Scientist: How does a nanobody grip a site made largely of loops, where leucines and tryptophans lie among charged and polar groups? It has to cover the greasy patches without stranding their polar neighbours. The target is the Immunity MXAN-0049 protein domain-containing protein from Cystobacterineae, possibly a single domain of it.

Target sequence: MGFWMIGDRNDGAVLDAYPLNGPEGWRYLESHRLASEFPTGVAMKFSPSFPEQRKVYDFVTNTLNIRVVSKHVRRIVLELAPDDVEFLPVTLMDHQGGVASREHFIMNVLARRDVIDLERADVRMGAILKTEIDRVRNLVLKGDLEPGGPKVFRPLHLRVGTMIDETIHAAFSGAGLTGCKFFPANGWNGKRN

Starting nanobody: QVQLQESGGGLVQAGGSLRLSCAASGIISSLSDMAWYRQTPGKQRERIAIITTLDLILYVDSVKGRFTISRDDAKNTMYLQMNSLIPEDTAVYYCNLLQFLPHAMLEFWGRGTQVTVSS

Structure prediction before any mutation:
């Protein structure tokens, strides 16, 4: 059974501020449901630091440790893994304050899965958050993973990462989604580019 | 409480190089983003490079290909290697740290270091 890391670094628009009027940024990293408290009309503006980067891809580059995705990503995930995630609608605003997209979402990954073999992986654990990995040199997955678990999830010990299973990976690849790369999680060296 | 101190600034001729360091004191969360900002008089502080948790690295266009951000987590130190400097790079450079803690985000700034590029 194979898992992949999602890489969302690209040459398109960059988001570098959490939504105004939305939850505080740390809440997007804790796998809590946010939909009931997420207001309507939430906007995210293209970073003024990247004025030449305006393309809107299916995965949007950001410095916020979140996934911002298109309706095409949402459709696939809701079809195959509806319980693993929730999608928080956002309007993307360009550098001039015009609407760049009304069809993008924060993909809030709710599922957690214990897939990392910490004994065999070449990783460094955090000094404060001692159960979280703070550097990956060579990730190793457990050999005895059960089938039928979450398909889109935050790995235990690596909550800023998003992993997908073979089913999701095949669907994303087959759809020709833009703005993304997928890295085999087993053997991953910690780079998203 | 984390304290950040920049070093390595100074005067350099155009075409030259400098390496800035940002040393962090105190305990740093493993979930942290580090960035370099710069500011010229009369303008707002601009983030020019960032390295996030799990090493997503981004540069603004004006420095891409000339500047390199890196970090040494064992030393709690971030670096900015600045090559092919031009007079427009003259600014005060600031180190920034954003820590993600359970139920909190904490932001810290250094005091800044002056970089002056003469023609």
């Amino acid at each position: 059974m194979g898992f992949w890391m999602i890489g969302d670094r690209n040459d398109g628009a960059v988001l570098d501020a959490y939504p105004l009027n939305g939850p505080e940024g740390w809440r997007y990293l804790e796998s809590h449901r946010l939909a009931s408290e997420f207001p309507t009309g939430v906007a995210m503006k293209f970073s003024p630091s990247f004025p030449e980067q305006r393309k809107v891809y299916d995965f949007v580059t950001n410095t916020l440790n979140i996934r911002v995705v298109s309706k095409h990503v949402r459709r696939i995930v809701l079809e195959l893994a509806p319980d693993d995630v929730e999608f928080l609608p956002v309007t993307l605003m360009d550098h001039q304050g015009g609407v760049a997209s009304r069809e993008h979402f924060i993909m809030n990954v709710l599922a957690r899965r214990d897939v990392i073999d910490l004994e065999r992986a070449d990783v460094r654990m955090g000094a404060i958050l001692k159960t979280e990995i703070d550097r990956v040199r060579n990730l190793v997955l457990k050999g005895d993973l059960e089938p039928g678990g979450p398909k889109v999830f935050r790995p235990l010990h690596l909550r800023v990462g998003t992993m997908i299973d073979e089913t999701i990976h095949a669907a994303f690849s087959g759809a020709g989604l833009t703005g993304c790369k997928f890295f085999p999680a087993n053997g991953w060296n910690g780079k998203r580019n | 409480q984390v304290q950040l101190q920049e070093s390595g600034g100074g005067l350099v001729q155009a075409g030259g190089s400098l390496r800035l360091s940002c040393a962090a004191s105190g305990i740093i969360s493993s979930l942290s983003d580090m960035a370099w900002y710069r500011q010229t008089p009369g303008k707002q502080r601009e983030r020019i490079a960032i390295i996030t948790t799990l090493d997503l690295i981004l540069y603004v266009d004006s420095v891409k290909g000339r500047f390199t951000i890196s970090r040494d987590d064992a030393k709690n130190t971030m670096y900015l290697q600045m090559n092919s400097l031009i007079p427009e790079d003259t600014a005060v450079y600031y180190c920034n740290l954003l820590q993600f803690l359970p139920h909190a985000m904490l932001e810290f700034w250094g005091r800044g270091t002056q970089v002056t590029v003469s023609s």

Colleague: All structures and outcomes here are inferred from computer predictions, not measured. Numbering runs sequentially along each chain, without an antibody scheme. Each design is compared with the working design, the best so far.

Scientist: What does F100->Y + L101->V + A104->I do in the binder's CDR3?

Colleague: Predicted affinity is about unchanged. F100 touches target L29; tyrosine also reaches W26 and L129 and hydrogen-bonds to E30 and R159. V101 meets target I128, while position 104 still only grazes W26. Losses elsewhere, including binder H103's backbone bond to target E30, may offset the gains.

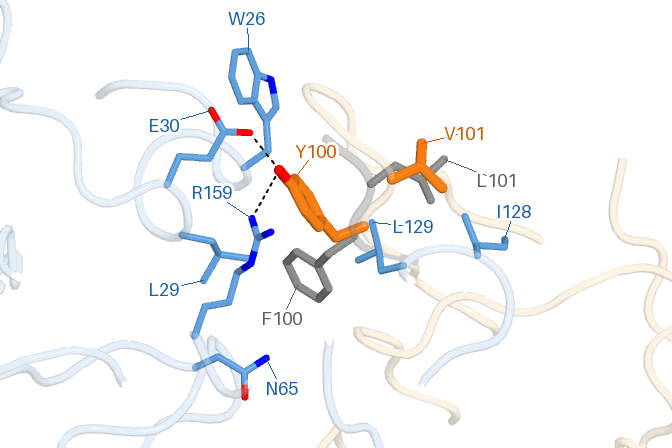
F100->Y and L101->V near target W26, E30, I128 and R159, with old side chains gray, new ones orange and target residues blue. Each close-up shows one of several predicted models, with close polar atoms joined by dashes; the discussion ignores those that don't recur across predictions.

Scientist: And L98->V, in the same loop?

Colleague: It comes out level in the prediction. Neither side chain keeps a steady contact with the target.

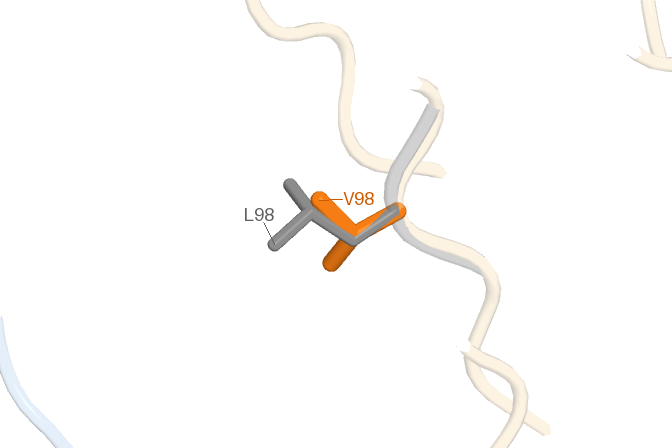
L98->V, with no target residue near enough to draw.

Scientist: What about L31->F + D33->Y + P102->Y, across CDR1 and CDR3?

Colleague: Predicted affinity holds roughly steady. F31 keeps target L129 and V160 but trades R159 for E132, and Y102 adds hydrogen bonds to target T131 and E132. Y33, however, gives up aspartate's bond to target N65.

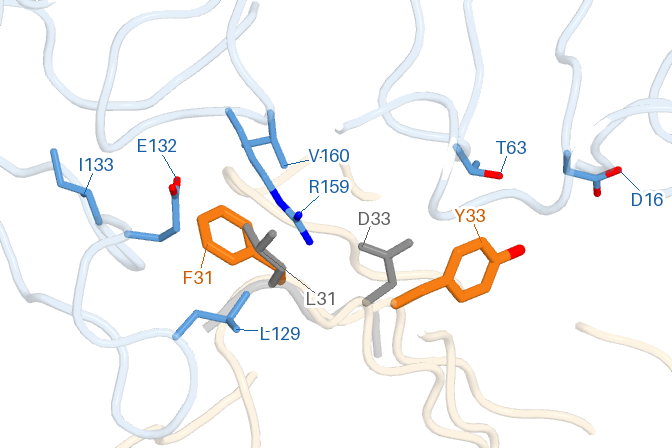
L31->F and D33->Y near target T63, L129, E132 and V160.

Scientist: What happens with H103->G?

Colleague: Predicted affinity decreases sharply. This CDR3 histidine rests against target W26 and hydrogen-bonds to E30. Glycine has no side chain to offer, and the nanobody has no reliable placement, suggesting the starting interface depends on that histidine.

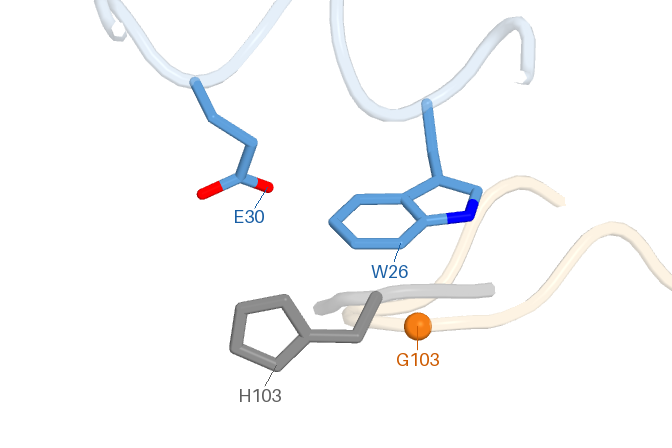
H103->G beside target W26 and E30.

Scientist: And S29->V + F100->I + H103->M?

Colleague: That comes out far behind in the prediction, with its placement uncertain. Originally, binder S29 brushes target I128 and L129, and F100 touches target L29. Methionine cannot reproduce histidine's polar bonding, a plausible cost, though any of the replacements could contribute.

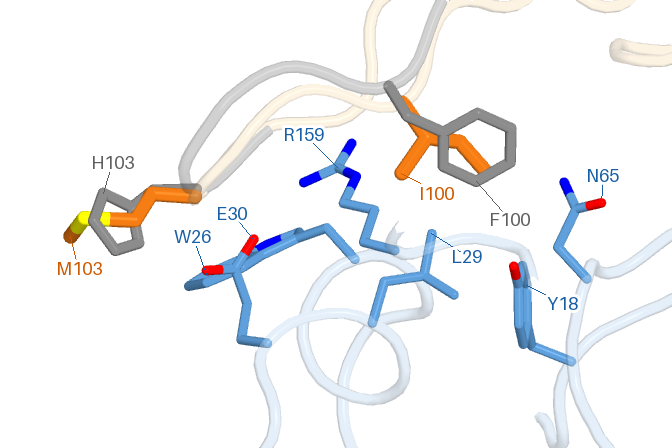
F100->I and H103->M near target W26, L29 and E30.

Scientist: How does L54->F + D55->E + L56->I fare in CDR2?

Colleague: There is a large decrease in predicted affinity. L54 sits in a hydrophobic patch of target L158, V160 and W188, L56 lies against target R9, and D55 has no steady partner. The new contacts are too uncertain to read.

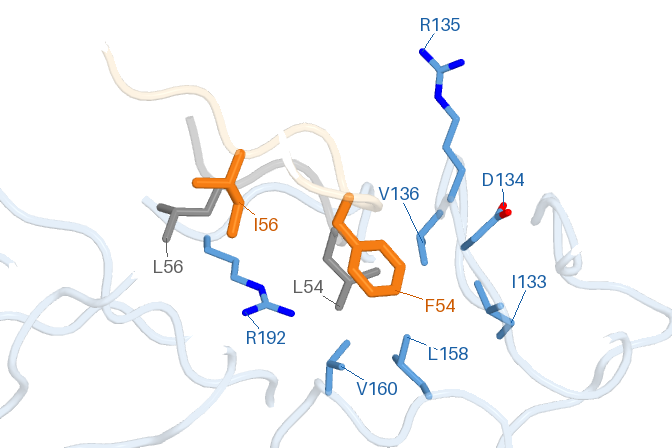
L54->F and L56->I near target D134, L158, V160 and R192.

Scientist: What of I27->S + D55->N + L56->I?

Colleague: It also falls far behind in the prediction, without a dependable structure. Serine removes the CDR1 hydrophobic group touching target I128, asparagine removes a charge, and isoleucine shifts the branch beside target R9. Their effects cannot be separated.

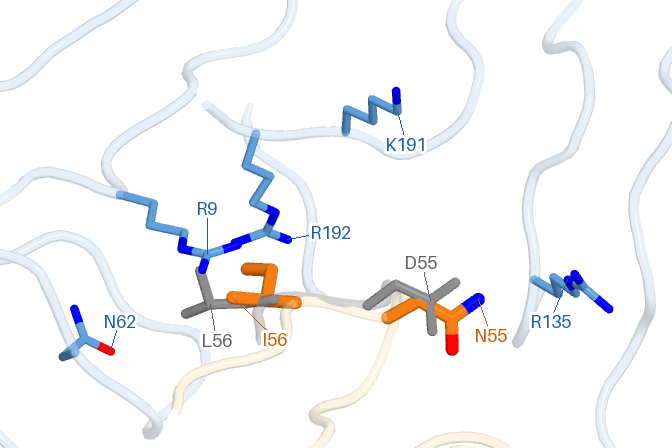
L56->I and D55->N near target R9, N62 and R192.

Scientist: And S30->R in CDR1?

Colleague: Predicted affinity decreases. Serine sits against target D134. Arginine might seem a natural partner, but it may be too bulky or be repelled by nearby target R135. No trustworthy arrangement emerges to settle that.

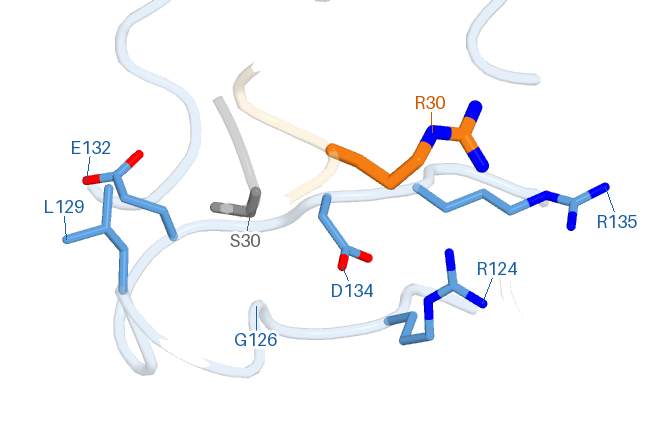
S30->R laid onto the earlier design's pose, near target R124, D134 and R135.

Scientist: What does L54->F do alone?

Colleague: It comes out far behind in the prediction, again with no clear placement. In this background, the ring may fit target L158, V160 and W188 less easily than leucine. The starting sequence remains the working design.

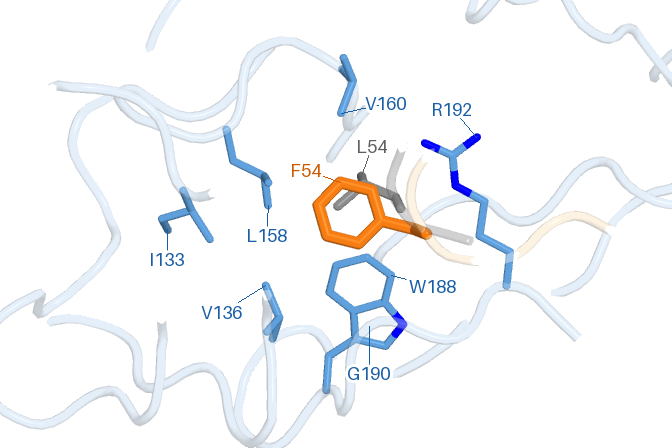
L54->F among target L158, V160 and W188.

Scientist: And S30->G?

Colleague: Predicted affinity increases greatly, making this the working design. Serine's contact with target D134 gives way to a backbone hydrogen bond to R135. Binder R71 also meets R135, despite their like charges. Glycine may let the loop settle closer, which would fit arginine's result.

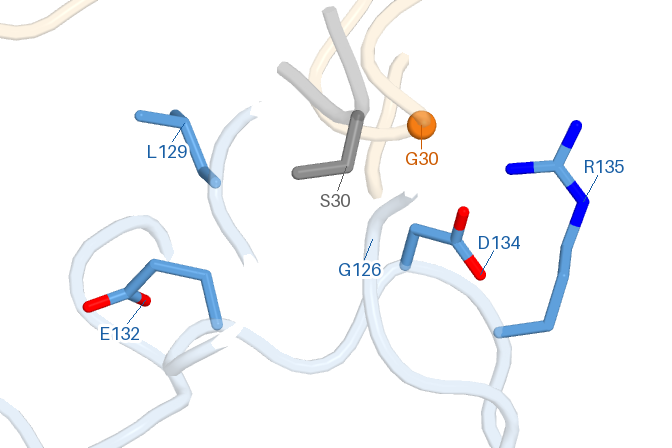
S30->G near target D134 and R135.

Scientist: What does L56->S do from there?

Colleague: It comes out ahead in the prediction and is kept. Leucine only leans on target R9, whereas serine hydrogen-bonds to it, and so now does binder T52. A small polar group plausibly suits that arginine, although G30's bond to target R135 disappears.

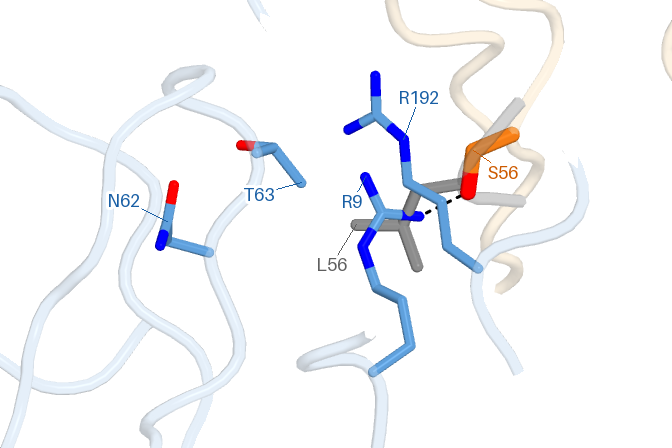
L56->S near target R9 and R192.

Scientist: How about I28->V + D33->N + H103->G?

Colleague: Predicted affinity increases, and all three are carried forward. N33 hydrogen-bonds to the backbone of target T63, which aspartate only skims, and V28 grazes target A127 and I128. G103 loses the bonds to target E30, but binder L31 gains target W26 and D134. Histidine thus seems dispensable in this setting, though no single replacement can take the credit.

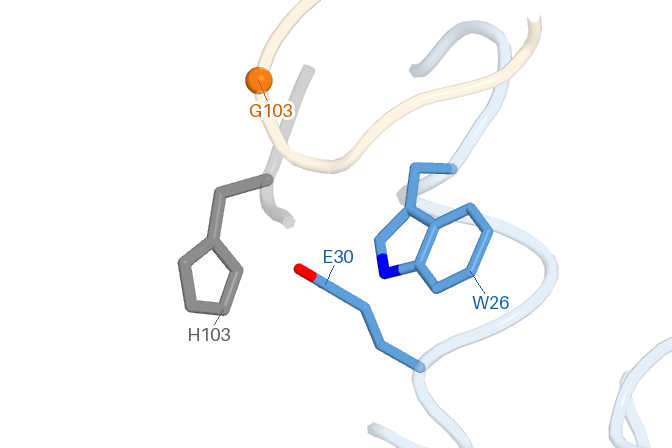
H103->G with target W26 and E30.

Scientist: And L58->T in CDR2?

Colleague: It lands far behind in the prediction. Leucine contacts target F50 and T61; threonine keeps F50, loses T61 and hydrogen-bonds to R9. Binder T53 and S56 both lose their bonds to target R192. The new bond apparently cannot repay these losses and the smaller hydrophobic surface.

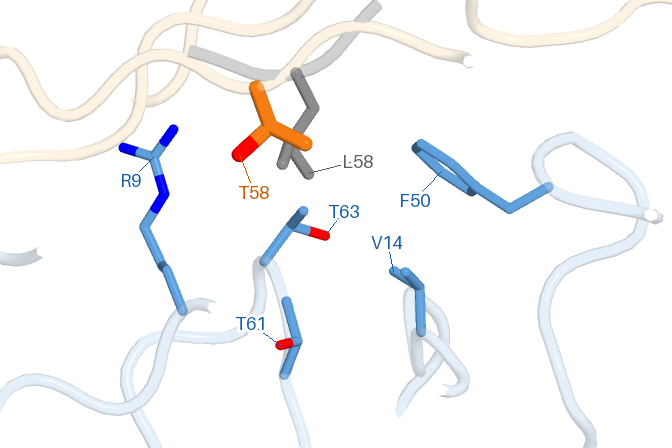
L58->T near target R9, F50 and T61.

Scientist: What happens with L54->F + S56->L + M105->I?

Colleague: Predicted affinity stays about the same, so the working design stands. F54 now occupies leucine's hydrophobic patch. L56 touches target R9 but lacks serine's current bond to R192, and I105 keeps target Y18 and G25 while exchanging E24 for W26.

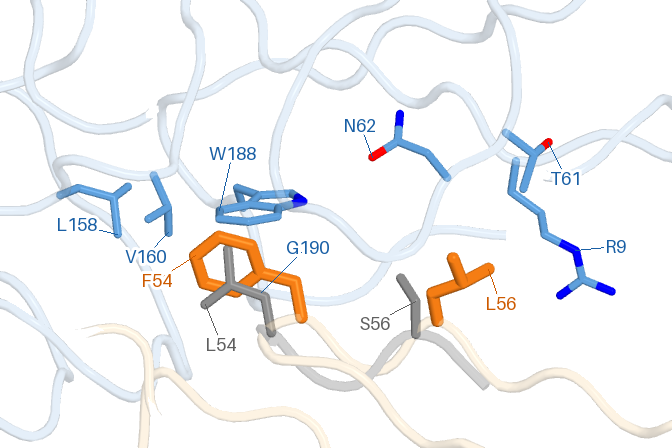
L54->F and S56->L near target R9, L158, V160 and W188.

Scientist: And L54->F + S56->L + I57->P?

Colleague: This comes out ahead in the prediction and becomes the working design. F54 holds the hydrophobic patch, adds target D134 and R192, and bonds backbone to backbone with R192. L56 moves from target R9 to D8, N10 and N193. Where I57 has no steady contact, P57's backbone bonds to target N10. Proline may reshape CDR2 to suit its larger neighbours, but its effect is not isolated.

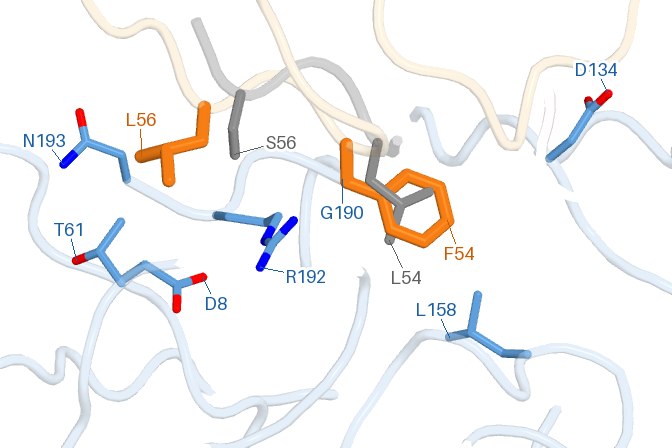
L54->F and S56->L near target D8, D134, L158, R192 and N193.

Scientist: What about I50->L + T53->Y + P102->R?

Colleague: Predicted affinity decreases steeply. Binder position 50 shifts from target T63 to F50, Y53 exchanges a backbone bond to target R192 for bonds to N65, and R102 loses proline's contact with target L129. Binder L31 and F100 also leave target W26. The lost hydrophobic contacts may outweigh the new bonds.

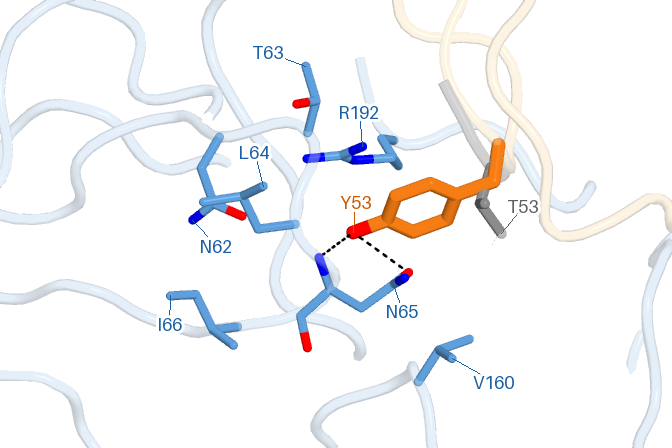
T53->Y near target T63, N65 and R192.

Scientist: Which design is best overall?

Colleague: The one carrying I28->V + S30->G + D33->N + L54->F + I57->P + H103->G, with position 56 back at leucine. It comes out far ahead of the start in the prediction, with a confidently modelled interface.

Its sequence: QVQLQESGGGLVQAGGSLRLSCAASGIVSGLSNMAWYRQTPGKQRERIAIITTFDLPLYVDSVKGRFTISRDDAKNTMYLQMNSLIPEDTAVYYCNLLQFLPGAMLEFWGRGTQVTVSS

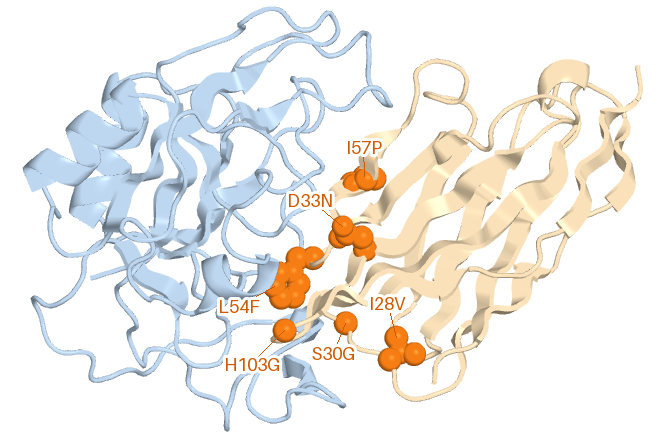
The final complex, with the target pale blue, the binder pale orange and side chains that differ from the start as orange spheres.

Scientist: So what does this target want from a binder?

Colleague: The predictions favor hydrophobic contacts framed by backbone hydrogen bonds. In CDR2, position 54 needs to cover target L158, V160 and W188, leucine at 58 lies against target F50, and T53's backbone bonds to target R192. Phenylalanine at 54 does best alongside L56 and P57; with leucine at 54, serine is favored at 56.

In CDR1, they favor glycine at 30, the largest gain from a single replacement, with N33 reaching the backbone of target T63. Nonpolar binder residues at 27, 31 and 100 to 102 cover target W26, I128 and L129, while framework R47 pairs with target D16.

They disfavor arginine at 30 and threonine at 58, and extra hydrogen bonds alone promise little. Context matters too: L54->F and H103->G each sharply lower predicted affinity in the starting nanobody, yet both belong to the best design.